# Editing an antibody against Immunity protein 7

The target is Immunity protein 7 from Micromonosporaceae, possibly a single domain of it: MDREFLIGAAEPDGKPDLAELVRDLTEVLGFELAELPDQEMFHGGDDTGHAWLKPGWRDPDEPYPSHPYQLDIAYPSGPELPYLNGLFDRLHALGRYRLIMLINGDCVRSTHFPCDEW

The starting antibody Fv: VH: QVQLQQSGPGLVKPSQTLSLTCAISGDSVSSSSAYWNWIRQSPSRGLEWLGRIIYRRSWYNDYALSVKSRITINPDTSKNQFSLQLNSVTPEDTAVYYCARQGTGVPEPFYIWGQGTLVTVSS VL: DIQMTQSPSSLSASVGDRVTITCRASQTIYSFLAWYQQKPGKAPKLLIYAASLLQSGVPSRFSGSGSGTDFTLTISSLQPEDFATYYCQQDYGGYTFGQGTKVEIK

Computed backbone of the complex, before any changes:
Amino acid sequence: MDREFLIGAAEPDGKPDLAELVRDLTEVLGFELAELPDQEMFHGGDDTGHAWLKPGWRDPDEPYPSHPYQLDIAYPSGPELPYLNGLFDRLHALGRYRLIMLINGDCVRSTHFPCDEW
Amino acid sequence: QVQLQQSGPGLVKPSQTLSLTCAISGDSVSSSSAYWNWIRQSPSRGLEWLGRIIYRRSWYNDYALSVKSRITINPDTSKNQFSLQLNSVTPEDTAVYYCARQGTGVPEPFYIWGQGTLVTVSS
Amino acid sequence: DIQMTQSPSSLSASVGDRVTITCRASQTIYSFLAWYQQKPGKAPKLLIYAASLLQSGVPSRFSGSGSGTDFTLTISSLQPEDFATYYCQQDYGGYTFGQGTKVEIK
């Protein structure tokens, strides 16, 4: 099961500050994200799961330009929707981001882009 | 449950085009939840990833550098299939060819495979 | 290209043996490693992904460990159906496979 967040700045044309995003994700996830050498990708994890932050799809059509980062999450024991919803809520509550939550490539929650347009 | 069924000729002459098809059941080739891959296996090079396609509001492809100048992978949404074309083949392209389904997240394992097709490139 | 080297190339073992297969990457791949089993005339079957996560439906006698450059697949008690060839595969940068380890009956 694929569990992905597409992340952009709440401002319409804004790209998130990457260092700020990494710090916010560290706080929300509860483990450090470390930059992988020679790549614009961060990885971290513990016994609850793993996360990877990377540049998203480069496509001229929305929602990709307004959500330039992709967060991928893997769990040892499978998906936990309450955990993902909590993560979404905590990130949204920061007030800096627009978010799309994808489960198996399907939009299930979004702050700005309507899932029925996905 | 998703299944992949391959078809195509098993003998191709040098300099011709290798063409294979992978039929999908239990999923859609245009699902945004999957990459559709071609992987081959030969005694000399072992398992080798060739390329993939995905639909994310439009079609995207990634090809291995070793074959990028010769490979094309196309969807056929009406038949729920995807294909491999490899141009200008040589005997070094002799292999068992597999199609494979891969999730879009990280990590991206190849967890569903077609049955395999032996393609021999010989005069 | 990230090269993946398996050891040994082949081994002979008996039912009930503990079998260990190793895989070394030419550079760190962190935990971006999968293990596959392949039987003659069949496609590879995914066993383990992210170095240590067991795929659904795979028996618990299979386990994976390691990170960085050195990885291990362990079969705790070899069964008759486990005689096969095993491949590691990295997905950190591209997709490259090890050359395989053939596990044969003694």

The site is a set of strands bearing aromatic and charged side chains, bordered by largely acidic loops. Antibody residues are labelled heavy or light and numbered sequentially along each chain; all others belong to the target.

Every structure and binding effect described here is computed, not measured. Each round edits the parent, the best design so far, beginning with an Fv that the model cannot place reliably.

## Round 1: heavy S33N and light Y30L

What do an amide in CDR-H1 and a leucine in CDR-L1 bring?

Prediction: The pair ranks worse. Neither design docks convincingly, so contacts cannot explain the drop.

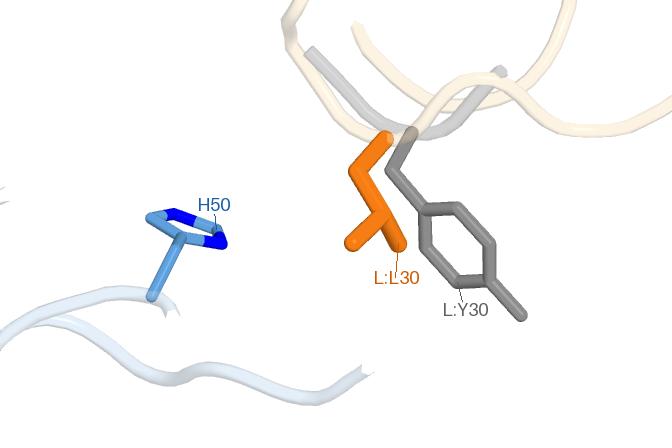
Light Y30L near target H50, with the old binder overlaid on the new pose; in close-ups, old side chains are gray, new ones orange and target residues blue. Each close-up shows one of several predicted models, with close polar atoms joined by dashes; the discussion ignores those that don't recur across predictions.

## Round 2: heavy I54V

Does one carbon fewer in CDR-H2 matter?

Prediction: The ranking is essentially unchanged. Heavy V54 rests against W57, a reasonable hydrophobic pairing, but offers no clear advantage, and the parent keeps isoleucine.

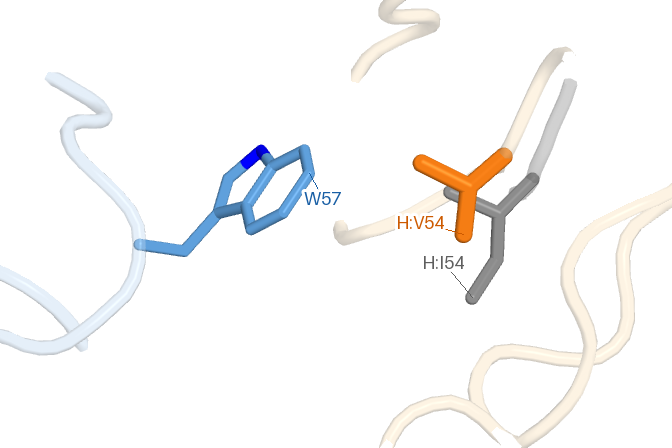
Heavy I54V beside target W57.

## Round 3: light F32D and light Y92F

What if CDR-L1 swaps a ring for an acid while CDR-L3 loses a hydroxyl?

Prediction: The variant comes out behind. Its placement remains uncertain, and neither edit can be singled out.

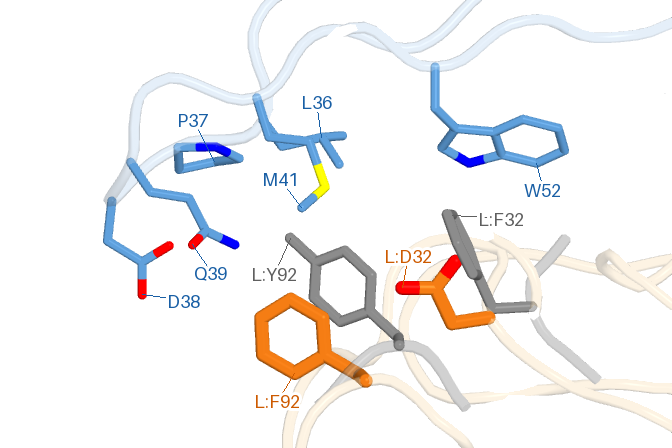
Light Y92F and light F32D with target L36, P37, D38, Q39, M41 and W52.

## Round 4: heavy R56N and light L53N

How does asparagine fare in both CDR-H2 and CDR-L2?

Prediction: These edits are expected to reduce affinity. A positive charge and a hydrophobic side chain go together, with no dependable pose to show which matters.

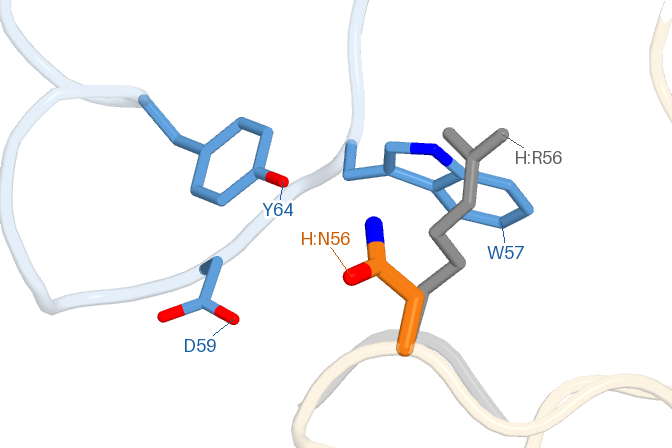
Heavy R56N with target W57, D59 and Y64, the old binder overlaid on the new pose.

## Round 5: heavy I54T and heavy R56D

What follows from a hydroxyl and a charge reversal in CDR-H2?

Prediction: The design ranks worse. An added acid may suit this acidic target poorly, but without a settled pose that is conjecture. The starting Fv remains the parent.

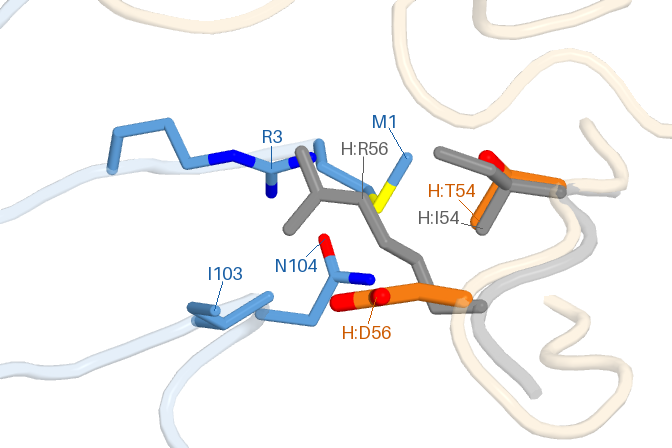
Heavy R56D and heavy I54T with target M1, R3, I103 and N104, the old binder overlaid on the new pose.

## Round 6: heavy R56H and light G93R

Suppose CDR-H2 trades arginine for histidine, and CDR-L3 gains an arginine?

Prediction: The modelled interface improves greatly, and a definite pose emerges. Heavy H56 lies against W57 and Y64, while light R93 forms a salt bridge with D38. A ring among aromatics and a cation beside an acid are both plausible contributors, though their shares are unknown. Both edits enter the parent.

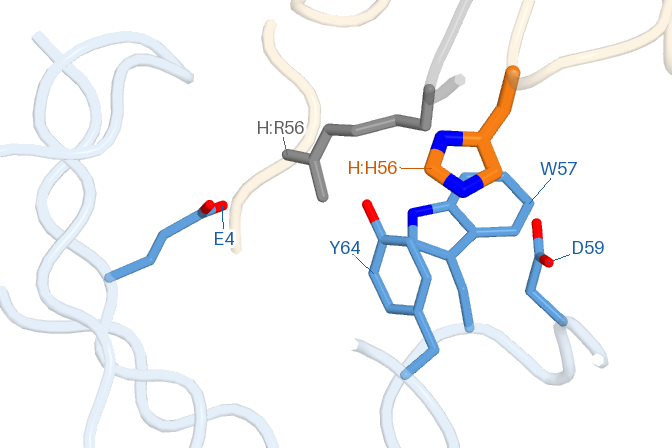
Heavy R56H with target E4, W57, D59 and Y64.

## Round 7: heavy H56G

What happens without that histidine side chain?

Prediction: The variant falls far behind. Glycine has no ring to offer W57 and Y64, and the pose becomes unreliable even with light R93 present. Histidine probably helps anchor the complex, although glycine may also loosen the loop.

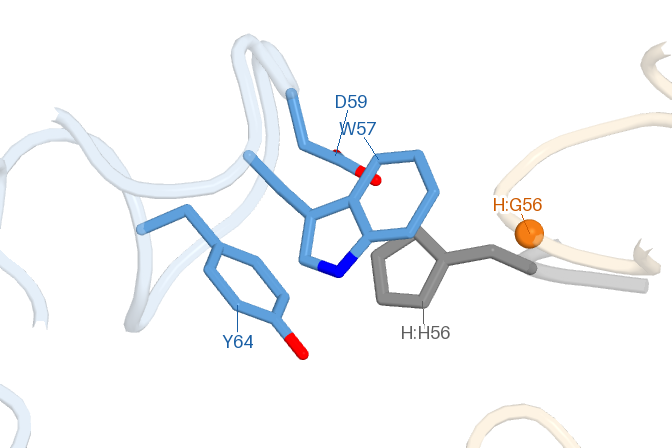
Heavy H56G with target W57, D59 and Y64, the variant overlaid on the earlier design's pose.

## Round 8: heavy P107V and light S31N

What do valine in CDR-H3 and asparagine in CDR-L1 offer?

Prediction: Together they are predicted to weaken binding. Light N31 packs and hydrogen-bonds with H43, which serine only grazed, and heavy V107 meets W52 as proline did. Heavy H56 gains a hydrogen bond to Y64, and light Y92 shifts its own from the P37 backbone to D38. These contacts leave the decline unexplained; losing proline's rigidity is one possibility.

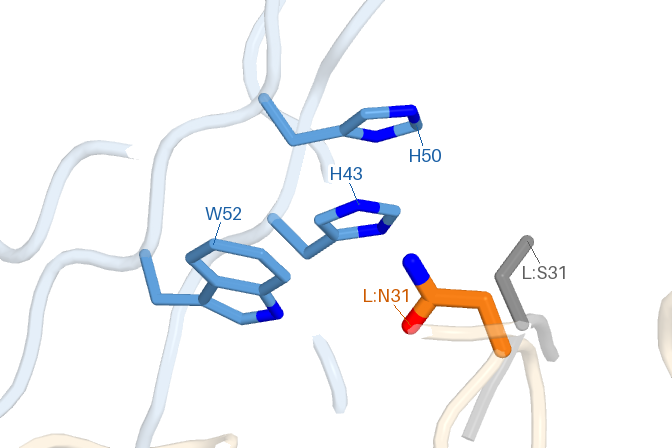
Light S31N with target H43, H50 and W52.

## Round 9: heavy G105S and heavy V106T

How does the target respond to two hydroxyls in CDR-H3?

Prediction: The modelled interface improves. Where glycine made only glancing contact, heavy S105 hydrogen-bonds to D2 and, through its backbone, to E4. Heavy T106 retains valine's packing against M41, W52 and D72 and adds hydrogen bonds to K54 and D72. Nearby, heavy T104 gains one to E4, though light Y92 loses its bond to P37.

Small hydroxyl side chains seem well matched to this charged patch, and threonine supplies one while keeping valine's branched shape. The pair is carried forward, with the credit undivided.

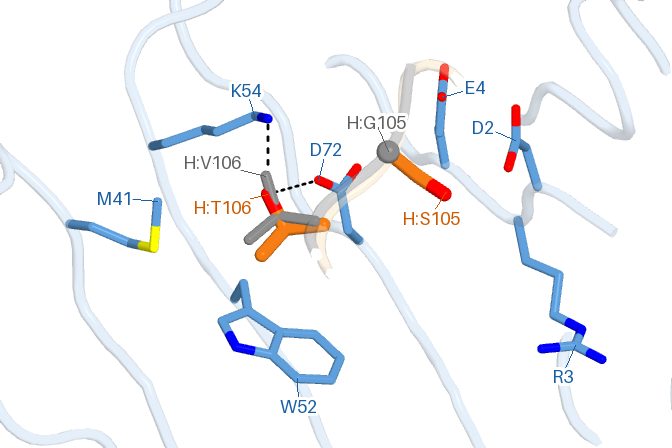
Heavy V106T and heavy G105S with target D2, E4, M41, W52, K54 and D72.

## Round 10: heavy P107M and light F32H

What about a flexible methionine in CDR-H3 and a polar ring in CDR-L1?

Prediction: The design ranks far worse. Heavy M107 still contacts W52, but light H32 merely brushes L36, M41 and W52, where phenylalanine sat snugly. Poorer hydrophobic packing is a likely cause, though the missing proline may contribute.

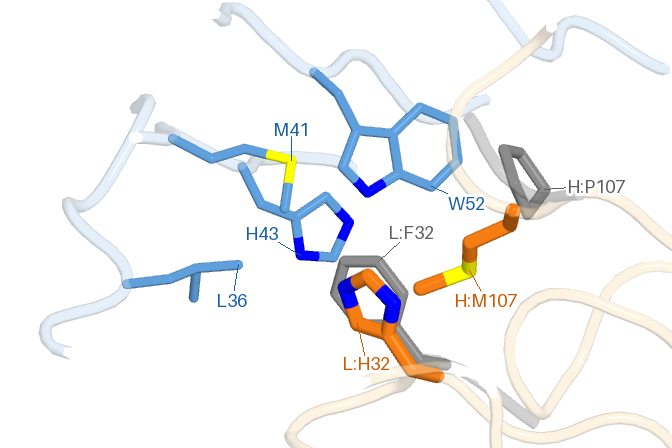
Light F32H and heavy P107M with target L36, M41, H43 and W52.

## Round 11: heavy S33A and light L53A

Will alanine serve in CDR-H1 and CDR-L2?

Prediction: The pair is expected to reduce affinity. Heavy A33, like serine, only skims D2, N104 and G105. Light A53 loses leucine's packing against H50 and P76, making the shortened light-chain residue the likelier explanation.

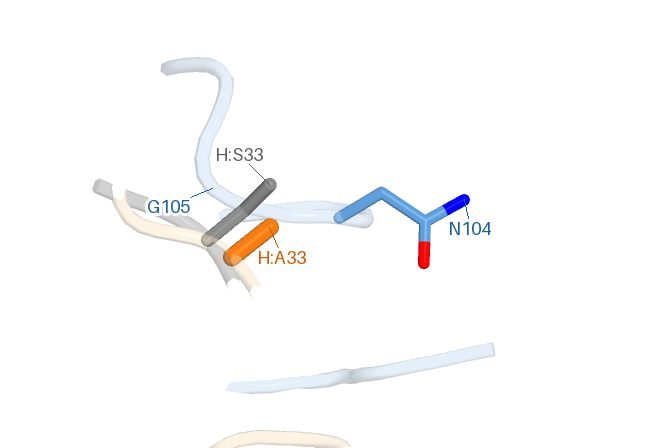
Heavy S33A beside target N104 and G105.

## Round 12: light F32Y

What does a single hydroxyl on this CDR-L1 ring do?

Prediction: The modelled interface deteriorates sharply. Light Y32 gains a hydrogen bond to W52 but loses packing with M41, and light Y92 loses its contact with L36. The patch appears to prefer a nonpolar ring, consistent with the earlier aspartate and histidine variants. A new hydrogen bond need not repay disturbed packing.

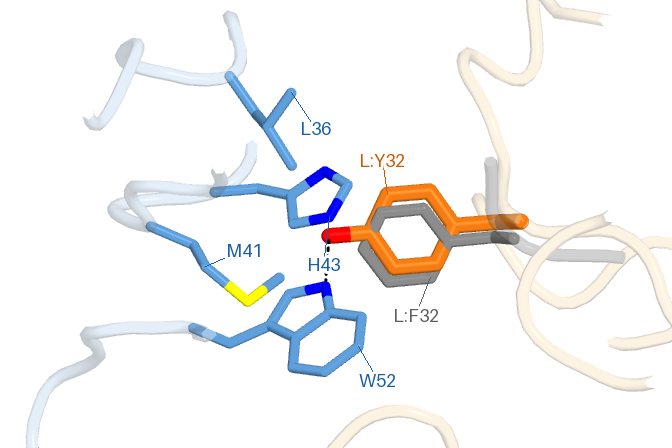
Light F32Y with target L36, M41, H43 and W52.

## Round 13: heavy S105R

How does arginine compare with serine where CDR-H3 faces several acids?

Prediction: It comes out behind. Heavy R105 makes a salt bridge with D2 but gives up serine's packing and backbone hydrogen bond with E4. A close fit seems to count for more here than opposite charge.

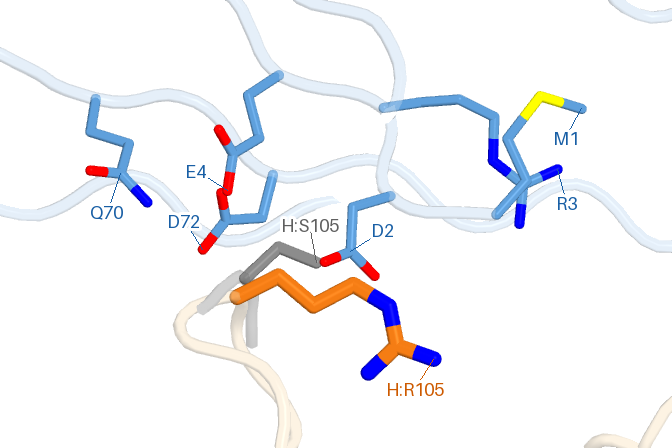
Heavy S105R with target D2, E4, Q70 and D72.

## Round 14: heavy T104R and heavy S105Y

And two larger side chains in this stretch of CDR-H3?

Prediction: The variant ranks worse. Heavy R104 loses threonine's hydrogen bonds to D2 and E4 and makes only faint contacts. Heavy Y105 still packs against D2, E4 and D72 and bonds to the backbone of M1 and D2, but heavy T106 loses its packing and side-chain hydrogen bond with D72. The added bulk may unsettle the loop's polar network.

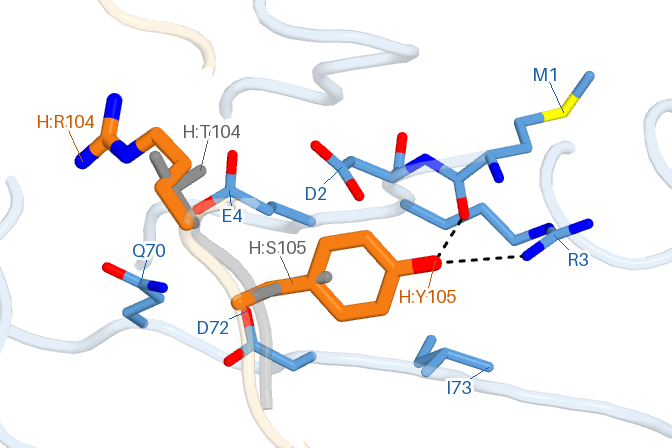
Heavy S105Y and heavy T104R with target M1, D2, E4, Q70 and D72.

## Round 15: heavy S33F

What does a phenyl ring do at this CDR-H1 position?

Prediction: The edit is predicted to strengthen binding. Serine hardly reached the target, whereas heavy F33 packs against L102, G105 and W118. In CDR-H2, heavy H56 gains a hydrogen bond to D59, while heavy R57 loses contacts with D61, E62 and Y64. The ring probably covers a hydrophobic surface that smaller residues leave open, and it is kept.

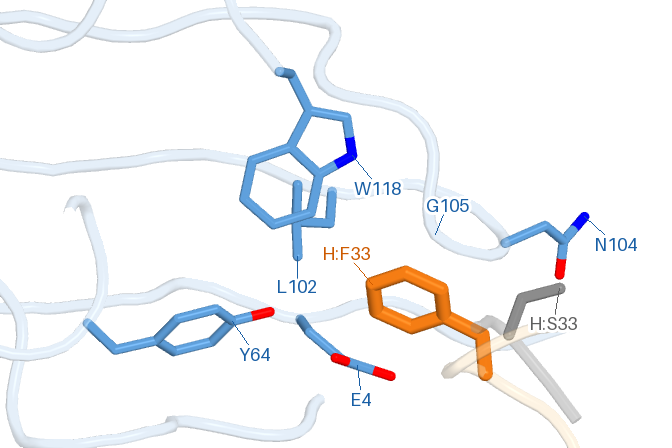
Heavy S33F with target L102, N104, G105 and W118.

## What this target wants from a binder

The best design carries heavy S33F, R56H, G105S and V106T, plus light G93R. It ranks far better than the start and has a confidently predicted interface.

Its sequence: VH: QVQLQQSGPGLVKPSQTLSLTCAISGDSVSSSFAYWNWIRQSPSRGLEWLGRIIYHRSWYNDYALSVKSRITINPDTSKNQFSLQLNSVTPEDTAVYYCARQGTSTPEPFYIWGQGTLVTVSS VL: DIQMTQSPSSLSASVGDRVTITCRASQTIYSFLAWYQQKPGKAPKLLIYAASLLQSGVPSRFSGSGSGTDFTLTISSLQPEDFATYYCQQDYRGYTFGQGTKVEIK

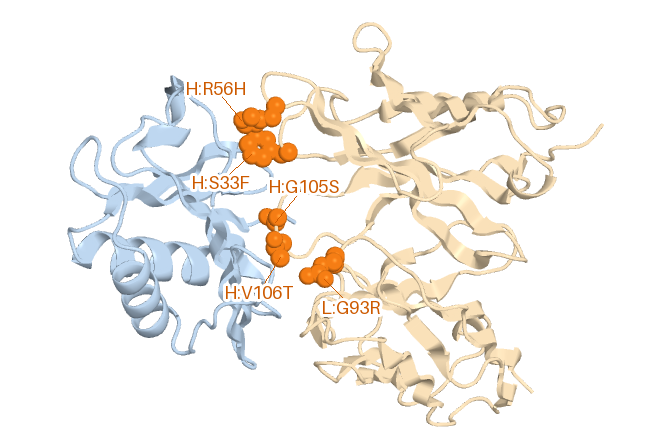
The final complex, with the target pale blue, the binder pale orange and side chains differing from the start as orange spheres.

The predictions favor nonpolar packing on the hydrophobic patches: light F32 against L36, M41 and W52, heavy F33 against L102 and W118, and probably light L53 against H50 and P76. Heavy H56 sets a ring against W57 and Y64, with heavy I54 also touching W57.

For the charged patch of D2, E4, K54 and D72, they favor small hydroxyl side chains at heavy T104, S105 and T106. Arginines find partners in the acidic loops, light R93 with D38 and heavy R57 with D59, while light Y30 and Y92 contact the stretch from L36 to Q39.

The predictions argue against polarity at light 32, glycine at heavy 56 and bulk at heavy 105. Heavy P107, beside W52, also seems worth keeping, although its replacements were only tried alongside other edits.